Edits to a nanobody against a nuclear transport factor 2 family protein

The target is a nuclear transport factor 2 family protein from Aliagarivorans, and the sequence used here may represent one domain of it. The site lies mainly on helices near its N terminus, with additional residues from strands and loops, and it mixes hydrophobic and charged side chains.

Target sequence: MIPLIETLEERLRLAMLYSDTTELSELLADDLVFTNHLGQRMDKLQELDFHRERLFLFHNIELEAMQISPIQQAAVVVVTAQISGMFDGEQANGRFGFSRVWVERNGRWQVLVAHSSLITE

Starting nanobody: QVQLQESGGGLVQAGGSLRLSCKASGITVSDNTMTWYRQAPGKERELVALILPSGPSGTVDSVKGRFTISRDNVQNTVYLEMNNLKPEDTAVYYCNALPFGTTIEYWGQGTQVTVSS

All structures and binding outcomes are computational estimates, and none has been measured. Residues are numbered sequentially along each chain rather than by an antibody scheme. Each design is made from, and compared with, the best design so far, which is initially the starting nanobody.

The first design combines L52I and S57T in CDR2, and predicted binding is essentially unchanged. Ile52 rests against target Arg11, Leu14 and Glu23, as leucine does, while Thr57, like serine, only grazes target Leu14. Binder Thr33 gains a hydrogen bond to target Arg11. Both edits keep the character of the side chain while adding a branch near the backbone, which may explain the similar result. Neither is carried forward.

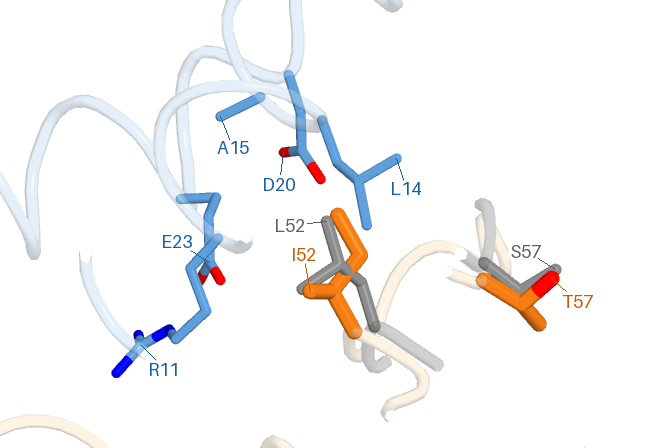
L52I and S57T beside target Arg11, Leu14, Ala15, Asp20 and Glu23, with old side chains in gray, new ones in orange and target residues in blue. Each close-up shows one of several predicted models, with close polar atoms joined by dashes; some don't hold up in repeat predictions, and the text doesn't count them.

L50P, also in CDR2, is predicted to diminish binding greatly. Leu50 lies against target Thr7, Glu10 and Arg11, whereas the proline variant cannot be placed reliably on the target. Proline has less reach than leucine, restricts the backbone and lacks an amide hydrogen, so it may distort the start of CDR2. The edit is discarded.

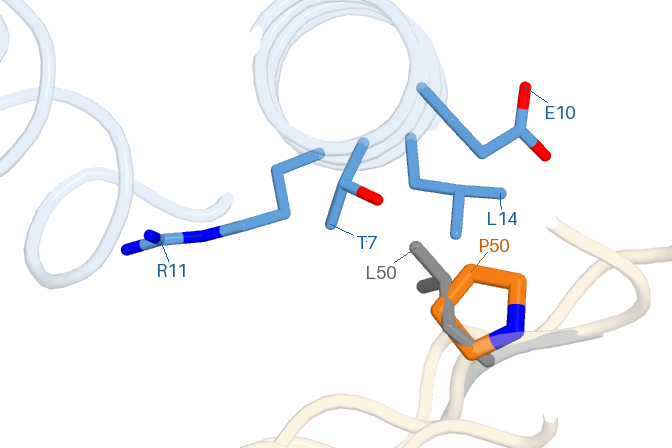
L50P laid onto the earlier design's pose, near target Thr7, Glu10, Arg11 and Leu14.

With T35R in CDR1 and S57K in CDR2, predicted affinity decreases sharply. The original Thr35 and Ser57 make only marginal contact with target Thr7 and Leu14, respectively, and the variant has no dependable binding geometry. Long, positive side chains could crowd a helix that already displays target Arg11 and Arg13, or be repelled by it, although the two effects cannot be separated. Both edits are dropped.

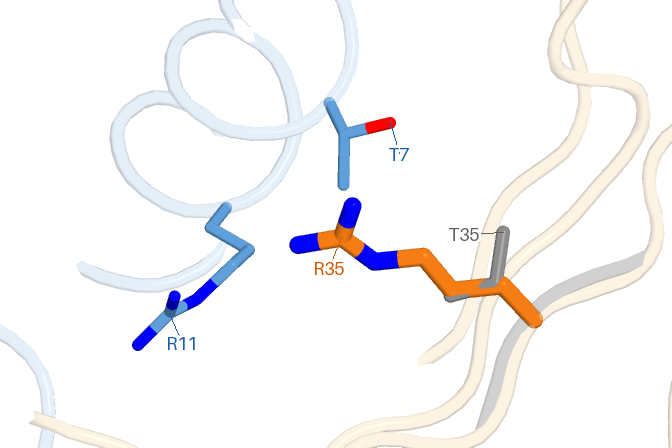
T35R superimposed on the earlier design's pose, with target Thr7 and Arg11.

The design pairing L50T in CDR2 with T103S in CDR3 is expected to be a stronger binder. The smaller Thr50 keeps contact with target Glu10 and trades Thr7 and Arg11 for Leu14. Binder Thr103 lies against target Gly107 and Arg108 and hydrogen-bonds to the Gly107 backbone. Ser103 retains that bond, adds a backbone-to-backbone bond with Gly107, hydrogen-bonds to target Glu104 and touches target Trp109. Removing the threonine methyl group may let CDR3 settle more closely against this part of the target.

Elsewhere, binder Tyr37 gains a hydrogen bond to the backbone of target Pro3, and binder Leu98 meets target Leu4. Less favorably, binder Phe100 leaves target Thr22, and binder Asp61 approaches the like charge of target Glu62. Neither edit can be credited alone, and both are carried forward in the best design so far.

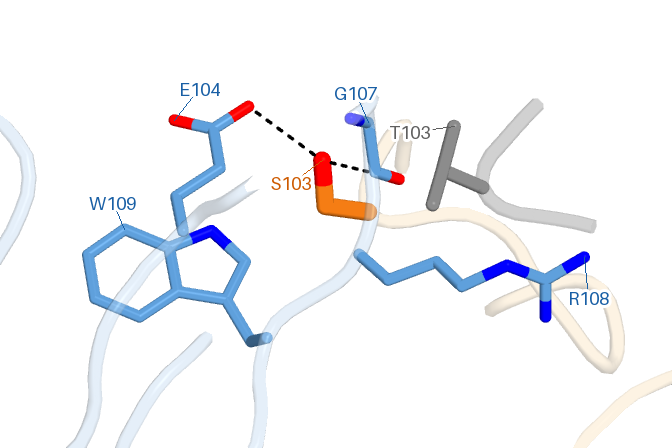
T103S with target Glu104, Gly107, Arg108 and Trp109.

E105Q in CDR3 makes predicted binding weaker. Glutamate and glutamine both sit against target Leu4, so the contacts do not explain the difference. The two side chains have nearly the same shape, which suggests that the negative charge may be useful here. Glu105 is retained.

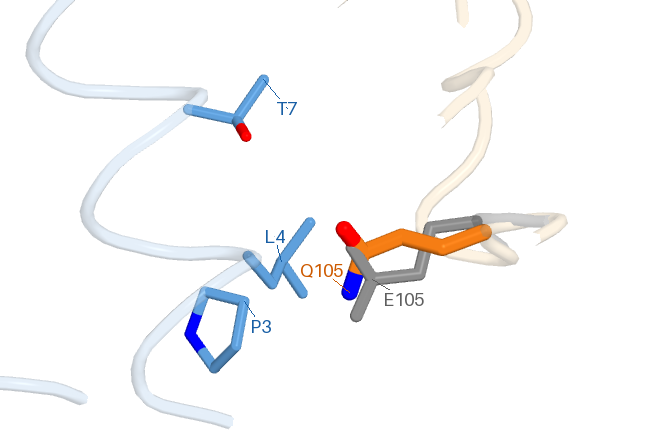
E105Q next to target Pro3, Leu4 and Thr7.

When L52F in CDR2 is combined with L98I in CDR3, the modelled interface deteriorates severely. Before the edits, Leu52 fits against target Arg11, Leu14 and Glu23, and Leu98 against target Leu4 and Leu8. Afterwards, the position of the nanobody is uncertain. A rigid phenyl ring may be too bulky at 52, the altered branching may fit poorly at 98, or both. The two leucines stay.

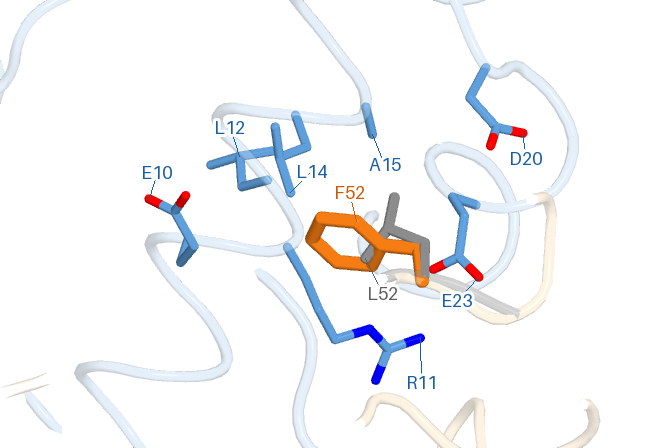
L52F overlaid on the earlier design's pose, among target residues including Arg11, Leu14, Ala15 and Glu23.

T102S in CDR3 is predicted to boost binding. Threonine and serine alike only brush target Gly107 and Arg108. No contact is gained elsewhere: binder Leu98 loses its contact with target Leu8, and binder Ser103 its contact with target Trp109. The contacts therefore do not account for the gain, though an unbranched residue might ease the conformation of the loop. This becomes the best design so far, carrying Thr50, Ser102 and Ser103.

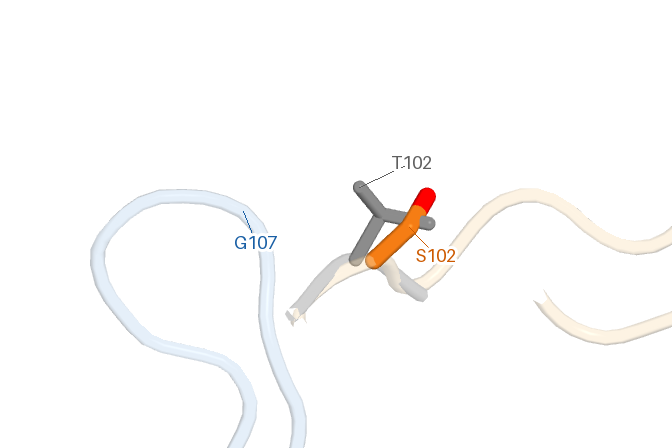
T102S beside target Gly107.

With L52W in CDR2, predicted binding is much weaker. Leucine contacts target Arg11, Leu14 and Glu23, but no reliable complex emerges with tryptophan. Because this edit is made alone, it points directly to position 52, where the space between these target residues is probably too small for an indole ring. It is not kept.

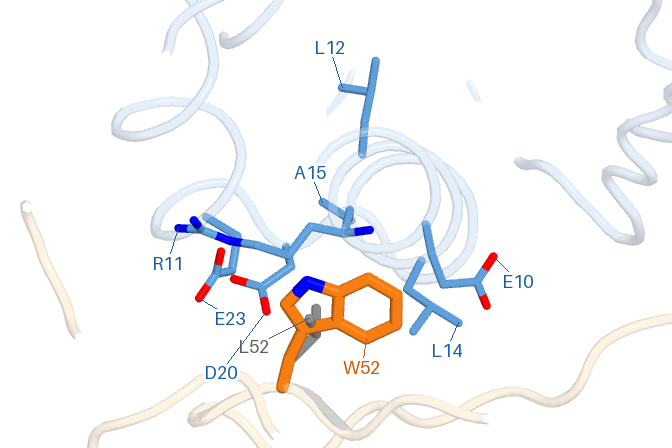
L52W laid onto the earlier design's pose, with surrounding target residues including Arg11, Leu14, Asp20 and Glu23.

The CDR2 edit S54P is expected to give a far weaker binder. Ser54 hydrogen-bonds to target Asp20, in a loop, and the variant's placement is too uncertain to assign new contacts. Proline can donate a hydrogen bond from neither its side chain nor its backbone, and it may also reshape the CDR2 turn. Ser54 remains.

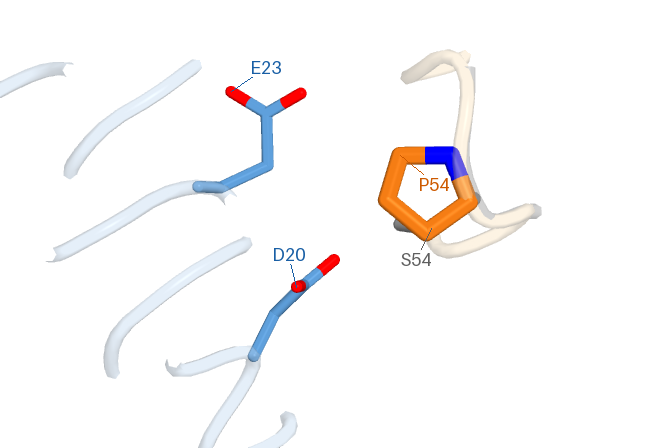
S54P superimposed on the earlier design's pose, near target Asp20 and Glu23.

N96D and F100Y, both in CDR3, together decrease predicted affinity. Residue 96 stays at the fringe of target Thr7. Phe100 lies against target Glu23 and Glu26, whereas Tyr100 lies against Arg11 and Glu26. Binder Thr33 gains contact with target Thr7 and binder Ser54 a hydrogen bond to target Glu23, but binder Ser103 loses a hydrogen bond to the backbone of target Gly107. The added charge or hydroxyl may shift CDR3 at a cost that outweighs the new contacts. Neither edit is adopted.

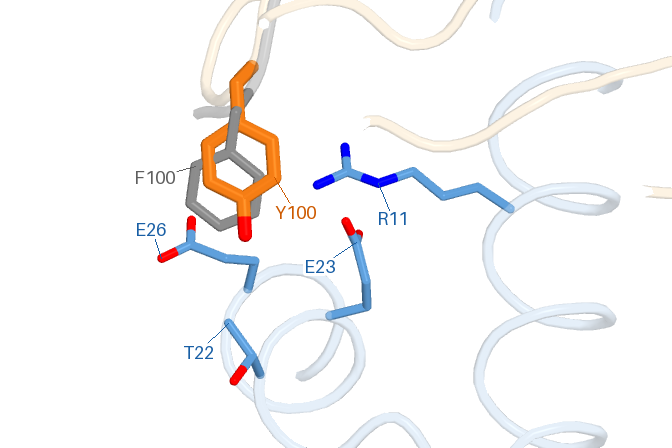
F100Y with target Arg11, Thr22, Glu23 and Glu26.

T33E in CDR1 is predicted to diminish binding markedly. Thr33 both touches and hydrogen-bonds to target Arg11, while the glutamate variant yields no trustworthy arrangement. A salt bridge to the arginine might seem attractive, but glutamate is longer than threonine and target Glu10 is adjacent, so poor fit or repulsion could dominate. Thr33 is kept.

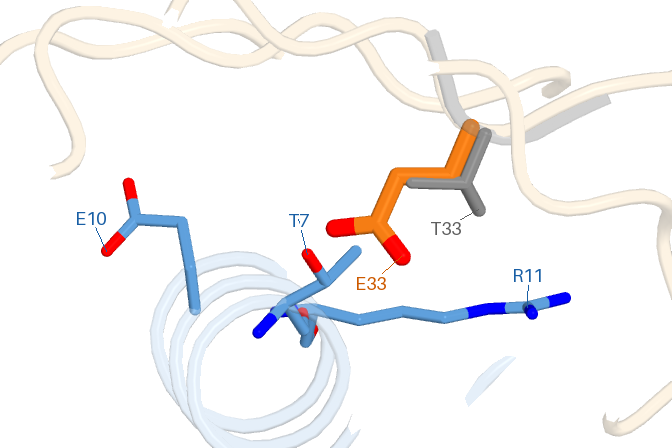
T33E near target Thr7, Glu10 and Arg11.

After S54K in CDR2, the modelled interface deteriorates. The serine's hydrogen bond to target Asp20 gives way to simple contact between lysine and target Asp20 and Thr22, with no salt bridge. Binder Leu98 picks up target Thr7 and Leu8, while binder Phe100 loses target Glu23. Taken with the proline result, this suggests that a short hydrogen-bond donor suits the position, and that an opposite charge is no substitute. The edit is set aside.

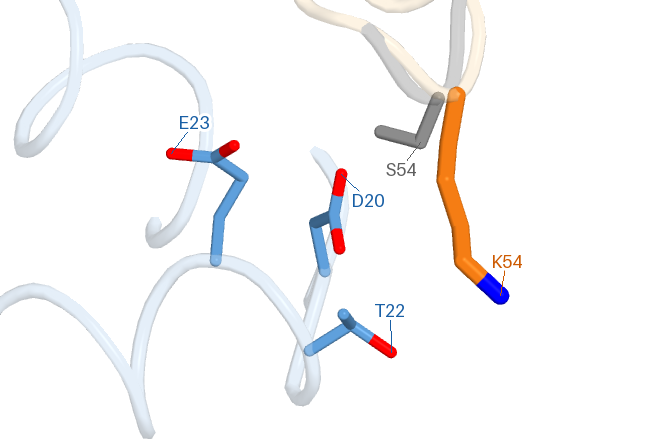
S54K alongside target Asp20, Thr22 and Glu23.

The design carrying L52Y and T59W in CDR2 is expected to be a much weaker binder. Leu52 is seated against target Arg11, Leu14 and Glu23, and Thr59 skims target Glu10 and Arg13. With the two aromatic replacements, the binding mode is unresolved. Tyrosine fits the pattern of the other rings tried at 52, although Trp59 may contribute as well. Both edits are rejected.

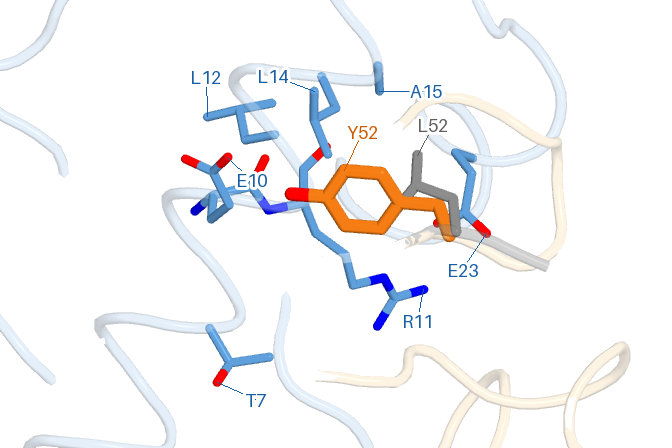
L52Y overlaid on the earlier design's pose, among target residues including Glu10, Arg11, Leu14 and Glu23.

With S57W in CDR2 and L98Y in CDR3, predicted affinity decreases steeply. Despite its size, Trp57 makes only the glancing contact with target Leu14 and Tyr18 that serine makes. Tyr98 reaches target Leu8 and Arg11 in addition to Leu4, and binder Phe100 loses target Glu23. The ring at 98 may displace neighboring parts of CDR3, but its effect is not isolated from that of the tryptophan. Neither edit is carried forward.

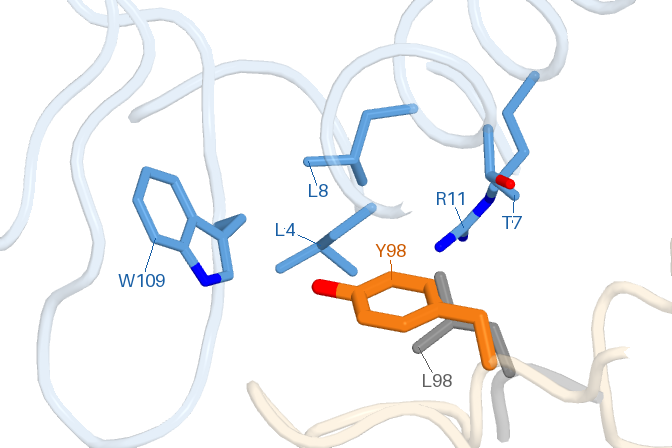
L98Y with target Leu4, Thr7, Leu8, Arg11 and Trp109.

T50Y in CDR2 makes predicted binding far weaker. Thr50 sits against target Glu10 and Leu14, and the tyrosine variant cannot be positioned with confidence. Since both leucine and threonine are accommodated here, the likely difficulty is a long, rigid ring pressing into the target helix. Thr50 stays.

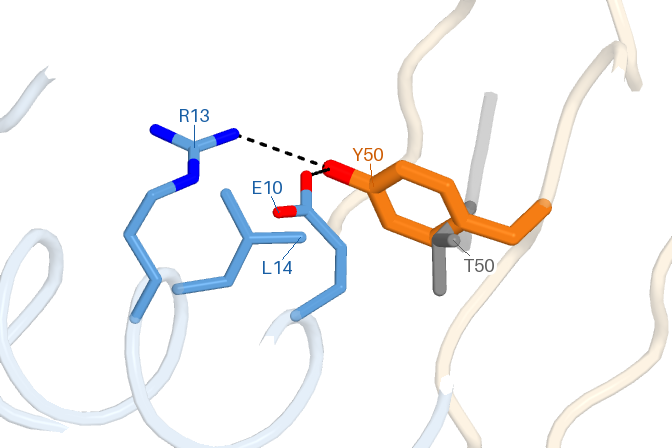
T50Y beside target Glu10, Arg13 and Leu14.

When S57L and G58D are introduced in CDR2, the modelled interface improves. Leu57, like serine, remains at the margin of target Leu14 and Tyr18. Gly58 has only slight contact with target Glu10, Arg13 and Leu14, whereas Asp58 forms a salt bridge with Arg13, at the price of lying near the negative Glu10. Binder Leu98 also regains target Leu8. The salt bridge is a plausible source of the gain, but neither edit is tested alone. Both enter the best design so far.

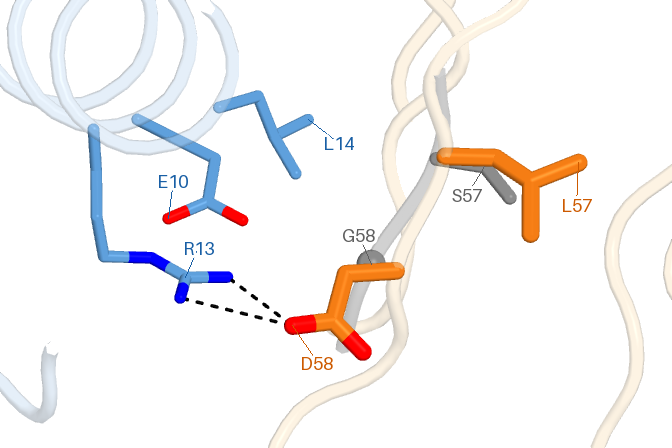
G58D and S57L with target Glu10, Arg13 and Leu14.

Combining L52I with D58G in CDR2 is predicted to diminish binding greatly. Leu52 contacts target Arg11, Leu14 and Glu23, and Asp58 pairs with target Arg13, but the variant has no well-defined position on the target. Glycine cannot form the salt bridge, and isoleucine at 52 is tolerated in the first design, so the loss of Asp58 is a reasonable suspect. However, earlier designs form a modelled complex with Gly58, and Ile52 may fit less well alongside the edits adopted since. Neither edit is kept.

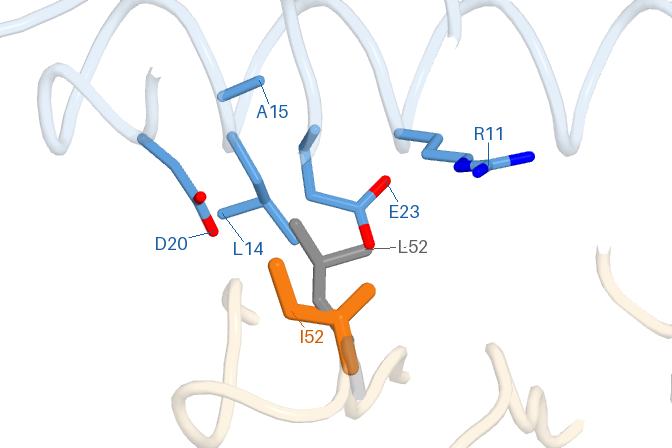
L52I laid onto the earlier design's pose, near target Arg11, Leu14, Ala15, Asp20 and Glu23.

The best design overall carries L50T, S57L, G58D, T102S and T103S. It is expected to be a much stronger binder than the starting nanobody, and its interface is predicted with confidence.

Final sequence: QVQLQESGGGLVQAGGSLRLSCKASGITVSDNTMTWYRQAPGKERELVATILPSGPLDTVDSVKGRFTISRDNVQNTVYLEMNNLKPEDTAVYYCNALPFGSSIEYWGQGTQVTVSS

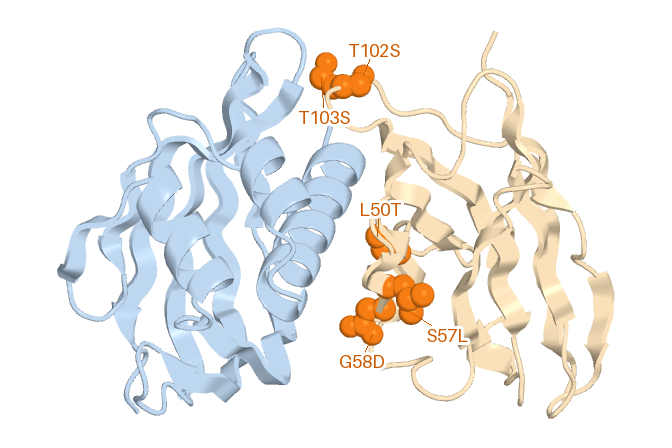
The whole final complex, with the target in pale blue, the binder in pale orange and the side chains that differ from the start as orange spheres.

For this target, the predictions favor compact side chains against the first helix, with short polar groups around them. In CDR2, Thr50 covers target Glu10 and Leu14, a medium-sized aliphatic Leu52 fits against target Arg11, Leu14 and Glu23, and Pro56 rests on target Tyr18. A small hydrogen-bond donor at 54 suits target Asp20, and aspartate at 58, introduced together with Leu57, pairs with target Arg13.

In CDR3, the favored arrangement places Leu98 against target Leu4, Thr7 and Leu8, Phe100 against target Thr22, Glu23 and Glu26, and the Gly101 backbone in a hydrogen bond with Glu26. It has serines at 102 and 103, the latter bonding to target Glu104 and the Gly107 backbone, and glutamate rather than glutamine at 105. The framework also contributes, although no edit tests it: Tyr37 hydrogen-bonds to target Thr7 and the Pro3 backbone, Arg45 and Trp107 lie against that proline, and Leu47 meets target Glu10.

The predictions argue against aromatic rings at binder positions 50 and 52, proline at 50 or 54, and long charged residues at 33 or 54, even with an opposite charge nearby. Paired edits that put large aromatic or positive residues at 35, 57, 59 or 98 also fare poorly, though their individual effects are unknown. Overall, the modelled interface favors close fit and well-placed polar contacts over added bulk.